Student: The target is a DUF4286 domain-containing protein from an unclassified Prevotella. Where does our 83-residue minibinder sit on it?

Target: MILLNTSFHLDSVLRDEFLSWINDVYKPAISSSGNFSDFLFARILEEVGQGVDAYCFQCRSASESDAKDWRDNAGVKLMSSFARRFPERVVYFTTLMEIL

Starting binder: SREKETAKDFIRQALAFLKRALPLMRAGRASPAYLAAFKSVYAGLKAVYAKYGGDPDVLPSDEEIEEVERVLAEAEEELEKRQ

Predicted starting complex, target first:
């Protein structure tokens, strides 16, 4: 089982806009792809910098190739579209992991 | 193995991120959010390289090894400036 993990670092003032985007755009899009399950969205409590909030969005896939395809196509388009609204104030990084 | 393929993919993604971020860091234009992400990705690449850097199944050529080492060194230098 594959875990697709996306970390987000953003300007803290963007919290409400980011939460809305997660709930209204990102989560519906990745859910509707049909390749992922077991969604988890959380704020990272460890301090990462003054005025910076960090978040993690996770989901599971049975297929490493499907997870990579989504990350590299639809996922990057959604992430870059949101980040473009707030130049350099929203940064994301996606990691594939194996669930042991 | 899948573990080694995951390490290869992580290295590729981390290198791409750090190489794009380094000019912004050098220009003094990296936001606090960008700096936090940069630190996180640097730490991850350093850890993965420490574990897999000597494995030819993960980094098969001297060119790839040299690229990882160069990017880690440049990233470390930029982080040290911000002590």
């Amino acid at each position: 089982m594959i875990l697709l993990n996306t970390s987000f670092h953003l300007d803290s003032v963007l919290r409400d806009e980011f939460l809305s985007w997660i709930n209204d755009v990102y989560k519906p899009a990745i859910s509707s792809s049909g390749n992922f399950s077991d969604f988890l969205f959380a704020r990272i409590l460890e301090e990462v910098g003054q005025g910076v909030d960090a978040y993690c969005f996770q989901c599971r896939s049975a297929s490493e190739s499907d997870a990579k395809d989504w990350r590299d196509n639809a996922g990057v388009k959604l992430m870059s579209s949101f980040a473009r609204r707030f130049p350099e104030r929203v940064v994301y990084f996606t990691t594939l992991m194996e669930i042991l | 193995s899948r573990e080694k393929e995951t390490a290869k993919d992580f290295i590729r993604q981390a290198l791409a991120f750090l190489k794009r971020a380094l000019p912004l860091m050098r220009a003094g234009r990296a936001s606090p959010a960008y700096l936090a992400a940069f630190k996180s990705v640097y730490a991850g690449l350093k850890a993965v390289y420490a574990k897999y850097g000597g494995d030819p199944d993960v980094l098969p050529s001297d060119e790839e090894i040299e690229e990882v080492e160069r990017v880690l060194a440049e990233a470390e230098e930029e982080l040290e400036k911000r002590q």

Tutor: Mostly on its strands. Binder helices 1 and 2 cover target His9, Val91, Phe93 and Thr95, with charged target residues such as Arg71, Glu88 and Glu98 around them. All the structures and binding effects we discuss come from computation rather than measurement.

Student: The first design puts proline in place of binder Ala37, which rests against target His9 and Val91 from helix 2. What happens?

Tutor: The modelled interaction gets weaker, and no reliable pose emerges. Proline lacks the backbone hydrogen that a helix uses for hydrogen bonding, so it probably distorts helix 2.

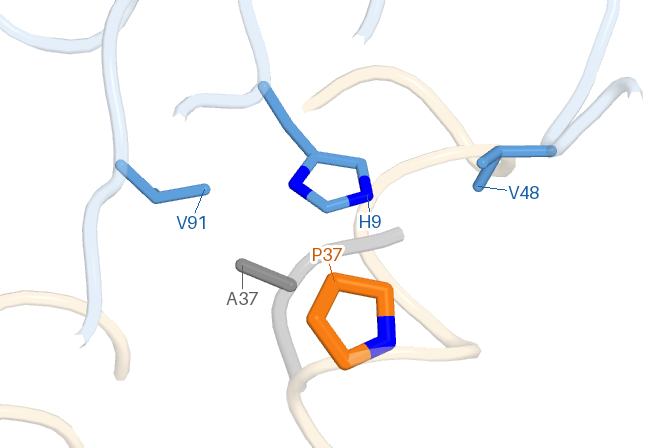
Proline (orange) in place of binder Ala37 (gray), with target His9, Val48 and Val91 (blue). In every panel, a dashed line is a polar contact in that particular model; the text counts only contacts that most of the models share.

Student: What about tyrosine in place of Ser40, which only grazes target His9 from the same helix?

Tutor: That strengthens the modelled interaction, so this design becomes the incumbent, the one later mutations build on. Tyr40 lies against target Ser7 and His9, its ring apparently spanning a gap that serine cannot.

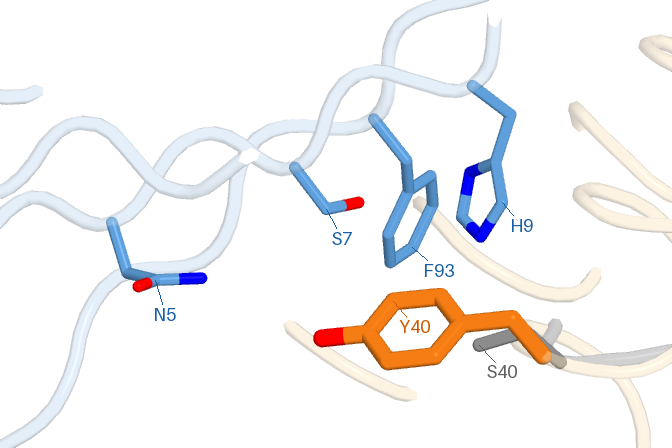
Tyrosine in place of Ser40, with target Ser7, His9 and Phe93.

Student: Ala33, early in helix 2, touches target Leu10 and Arg89. What does isoleucine do in its place?

Tutor: The modelled interaction gets much weaker. The binder has no dependable placement, perhaps because the bulky, branched side chain cannot fit.

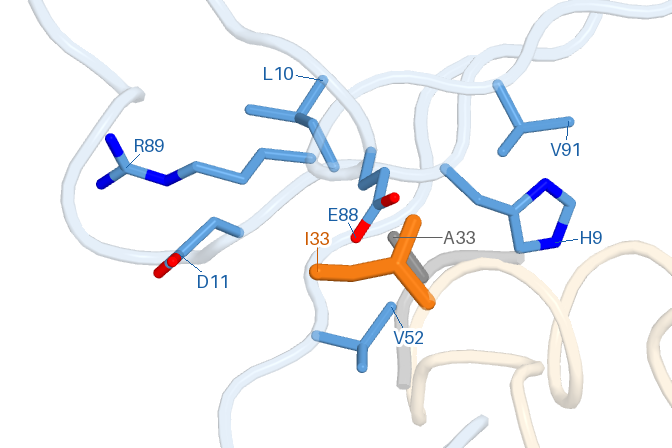
Isoleucine in place of Ala33, with target His9, Leu10 and Arg89.

Student: And proline in place of Ala36, the helix 2 residue against target His9 and Val48?

Tutor: The modelled interaction weakens, leaving the pose uncertain. As at position 37, proline may disturb the helix where it approaches the target closely.

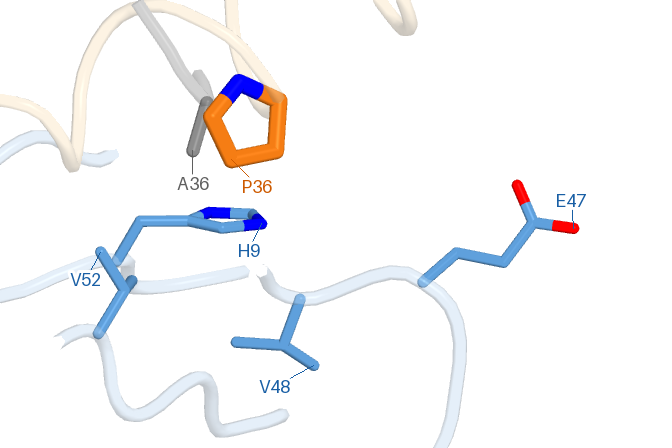
Proline in place of Ala36, with target His9, Val48 and Val52.

Student: In helix 1, Arg2 makes a salt bridge with target Glu64 and touches Glu98. Suppose tryptophan takes its place?

Tutor: The result is a weaker modelled interaction, with no clear docking position. Losing a positive charge beside these glutamates is a plausible cause.

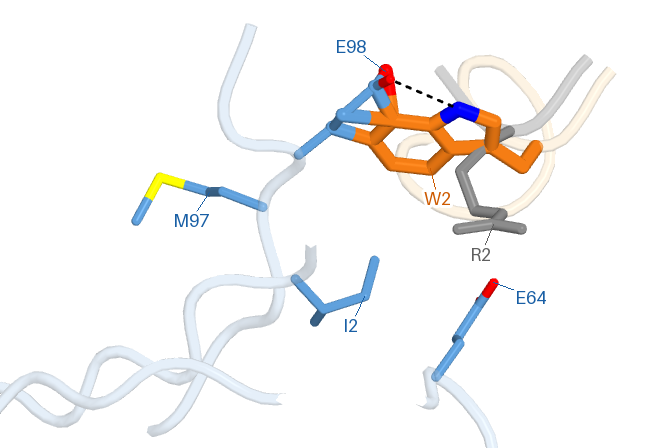
Tryptophan in place of Arg2, with target Ile2, Glu64 and Glu98.

Student: How about leucine in place of Asp9, which forms a salt bridge from helix 1 to target Arg71?

Tutor: The modelled interaction gets weaker, and the new contacts cannot be assigned reliably. Leucine is similar in shape but uncharged, which suggests the salt bridge matters.

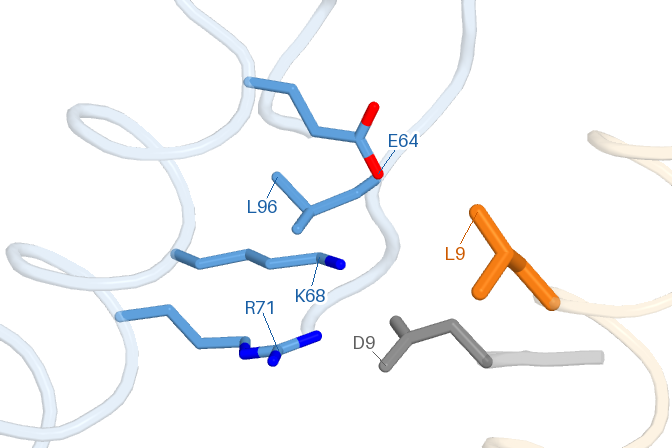
Leucine in place of Asp9, with target Lys68, Arg71 and Leu96.

Student: The incumbent's Tyr40 lies against target Ser7 and His9. What if arginine replaces it?

Tutor: That weakens the modelled interaction and leaves no convincing pose, so Tyr40 stays. Length alone seems insufficient; a flat ring may suit this patch better than a flexible, charged chain.

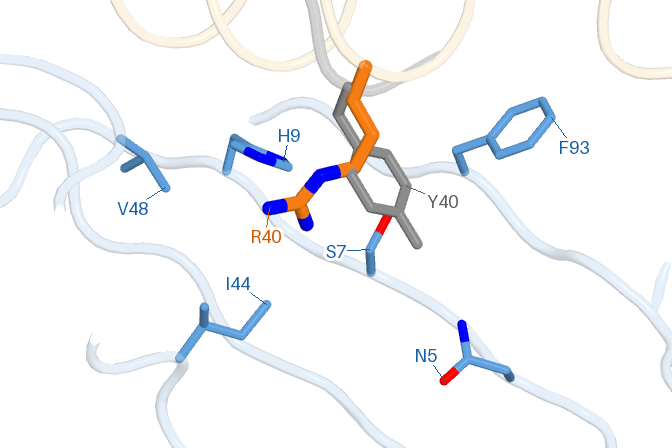
Arginine in place of Tyr40, with target Ser7, His9 and Phe93.

Student: What about valine in place of Ala33, beside target Leu10 and Arg89?

Tutor: The modelled interaction is about unchanged, and the incumbent keeps alanine. Valine retains those contacts and adds target His9, Asp11, Val52, Val90 and Val91. It seems just small enough to fit, though touching more residues brings no clear gain.

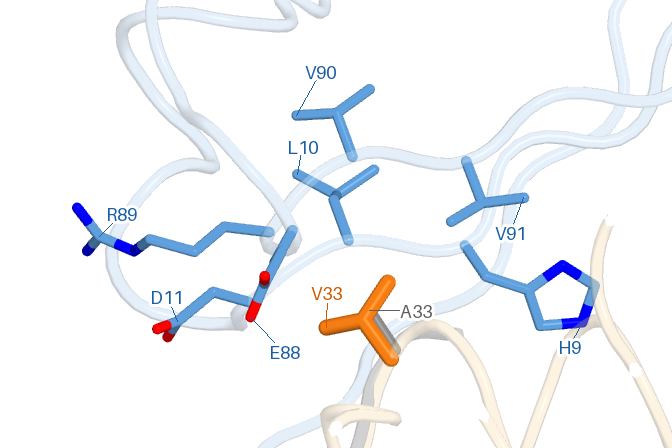
Valine in place of Ala33, with target Leu10, Asp11, Arg89 and Val91.

Student: Phe17 in helix 1 nestles against target Val91 and Phe93. How does tyrosine fare in its place?

Tutor: The modelled interaction becomes far weaker, without a trustworthy pose. Tyrosine adds only a hydroxyl, but burying that polar group against a hydrophobic patch is probably costly.

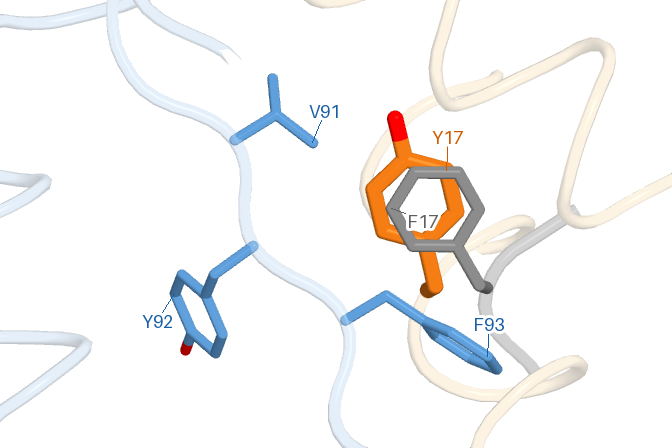
Tyrosine in place of Phe17, with target Val91, Tyr92 and Phe93.

Student: And threonine in place of Asp9, the partner of target Arg71?

Tutor: Here the modelled interaction weakens, and the binder's placement is unclear. Neither polar threonine nor nonpolar leucine stands in for aspartate, pointing to the negative charge as the useful feature.

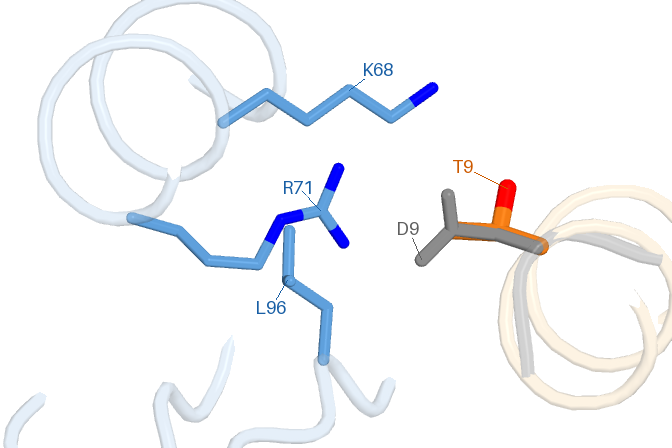
Threonine in place of Asp9, overlaid on the incumbent's pose, with target Lys68, Arg71 and Leu96.

Student: What does threonine do in place of Ala36, next to target His9 and Val48?

Tutor: It makes the modelled interaction much weaker, with no settled arrangement. Threonine, like proline, is bulkier than alanine and less suited to a helix, and either property could be responsible.

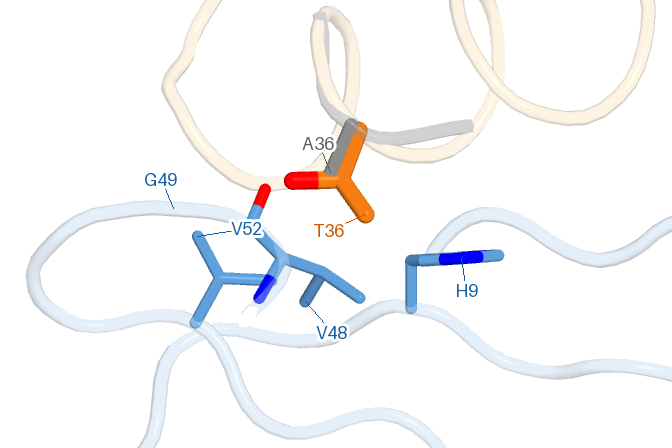
Threonine in place of Ala36, overlaid on the incumbent's pose, with target His9, Val48 and Val52.

Student: Suppose methionine goes in place of Ala33, against target Leu10 and Arg89?

Tutor: The modelled interaction weakens sharply, and the pose is in doubt. Even a flexible, unbranched side chain appears to be too much at this length.

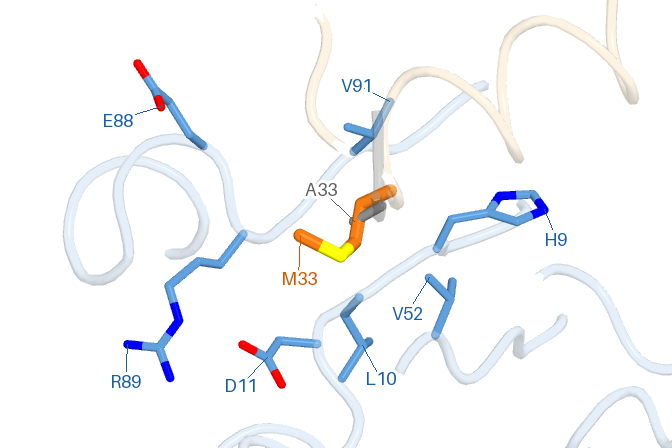
Methionine in place of Ala33, with target Leu10, Val52 and Arg89.

Student: And asparagine in place of Ala33, facing that same target pair?

Tutor: Again the modelled interaction is much weaker, with no reliable contacts to read. The amide may be crowded, and may lose water without finding hydrogen-bond partners.

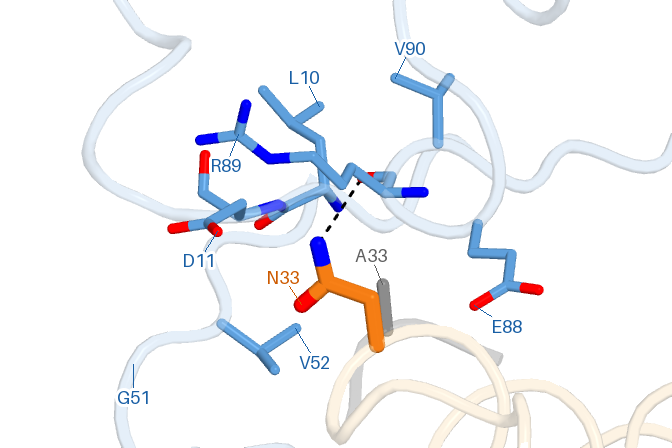
Asparagine in place of Ala33, with target Leu10, Asp11 and Arg89.

Student: Tyr34, in helix 2 of the incumbent, leans on target Val91. What happens with arginine in its place?

Tutor: The modelled interaction gets stronger, and this design, carrying Arg34 and Tyr40, becomes the incumbent. Arginine keeps the contact with target Val91 and adds a salt bridge to Glu88, the likely source of the gain.

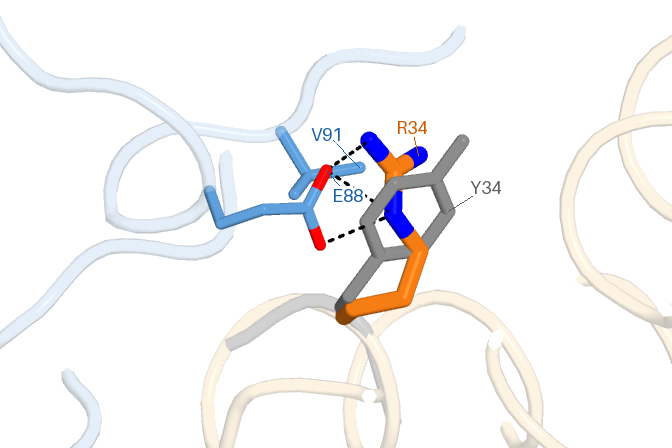
Arginine in place of Tyr34, with target Glu88 and Val91.

Student: How about leucine in place of Glu5, which just brushes target Glu64 from helix 1?

Tutor: The modelled interaction holds roughly steady, so Glu5 stays. Leucine also only skims target Glu64, suggesting this position contributes little.

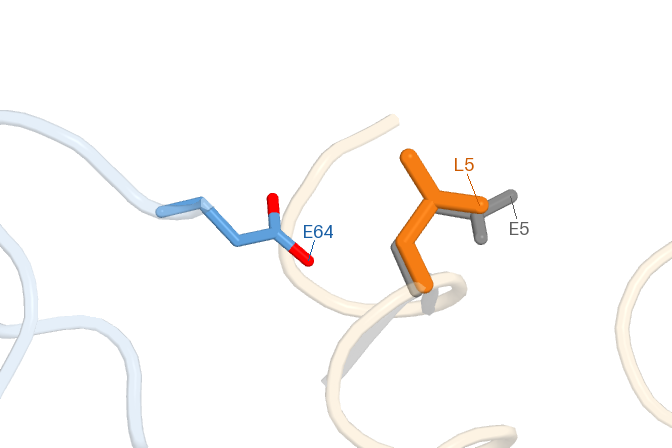
Leucine in place of Glu5, with target Glu64.

Student: What about glycine in place of Ala37, which sits against target His9 and Val91?

Tutor: A stronger modelled interaction results, and Gly37 joins the incumbent. Glycine hardly reaches either residue, so the contacts do not explain the gain. Removing the methyl group might let neighboring side chains settle better, and glycine keeps the backbone hydrogen that proline lacks.

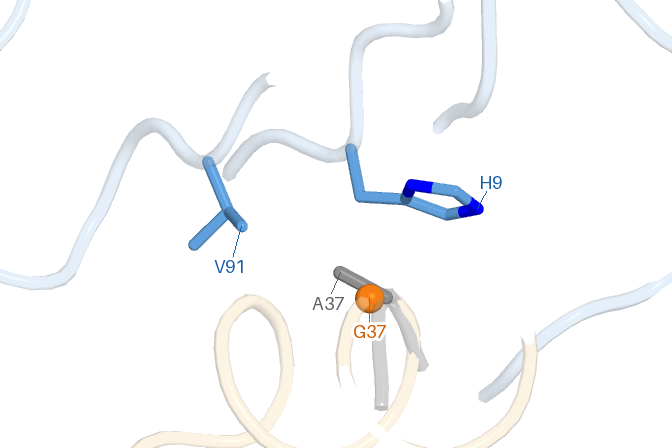
Glycine in place of Ala37, with target His9 and Val91.

Student: In this incumbent, Arg2 touches target Glu98 and forms a salt bridge with it. What does lysine do in its place?

Tutor: There is little change in the modelled interaction, and Arg2 remains. Lysine still touches target Glu98 but makes its salt bridge with Glu64. Given the tryptophan result, positive charge seems to matter more than which residue supplies it.

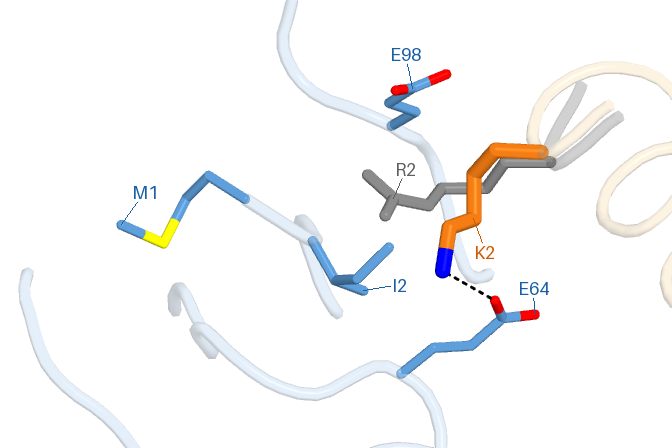
Lysine in place of Arg2, with target Ile2, Glu64 and Glu98.

Student: And valine in place of Pro32, which lightly touches target Gln50 and Val52 from the start of helix 2?

Tutor: The modelled interaction gets weaker. Valine sits more fully against target Val52, so the contacts offer no clear explanation. Proline often suits a helix's first turn, and its rigidity may help position this one.

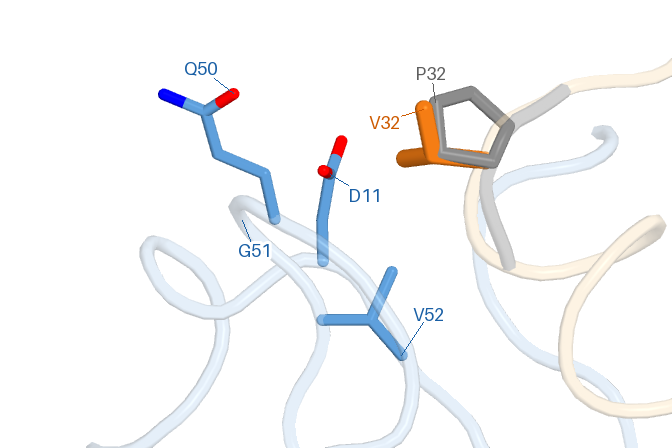
Valine in place of Pro32, with target Asp11, Gln50 and Val52.

Student: Which design is best overall?

Tutor: The one with arginine in place of Tyr34, glycine in place of Ala37 and tyrosine in place of Ser40. Its modelled interaction is far stronger than the starting design's, and its interface is predicted with confidence.

Final binder: SREKETAKDFIRQALAFLKRALPLMRAGRASPARLAGFKYVYAGLKAVYAKYGGDPDVLPSDEEIEEVERVLAEAEEELEKRQ

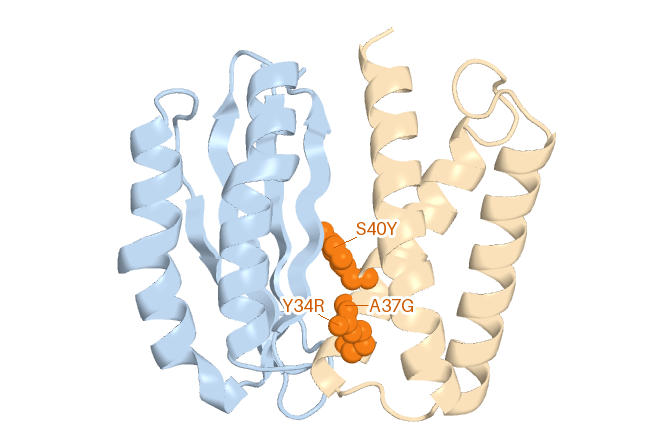
The final complex, with the target pale blue, the binder pale orange and the mutated side chains as orange spheres.

Student: So what does this target want from a binder?

Tutor: The predictions favor a hydrophobic center, with binder Phe10, Phe17 and Val41 gathered around target Phe93, plus an aromatic ring at binder position 40 against target Ser7 and His9. Around that they favor complementary charges: binder Asp9 for target Arg71, binder Arg34 for target Glu88, and arginine or lysine at binder position 2 for target Glu64 or Glu98. Binder Ser31 hydrogen-bonds to the backbone of target Glu88, although its role, like those of Phe10 and Val41, is untested by mutation.

Where helix 2 comes close to the target, they favor small residues: alanine or valine at 33, alanine at 36 and glycine at 37, with proline kept at 32. They disfavor larger side chains at 33, threonine at 36, proline at 36 or 37, a hydroxyl on the ring at 17, and losing the charge at 2 or 9.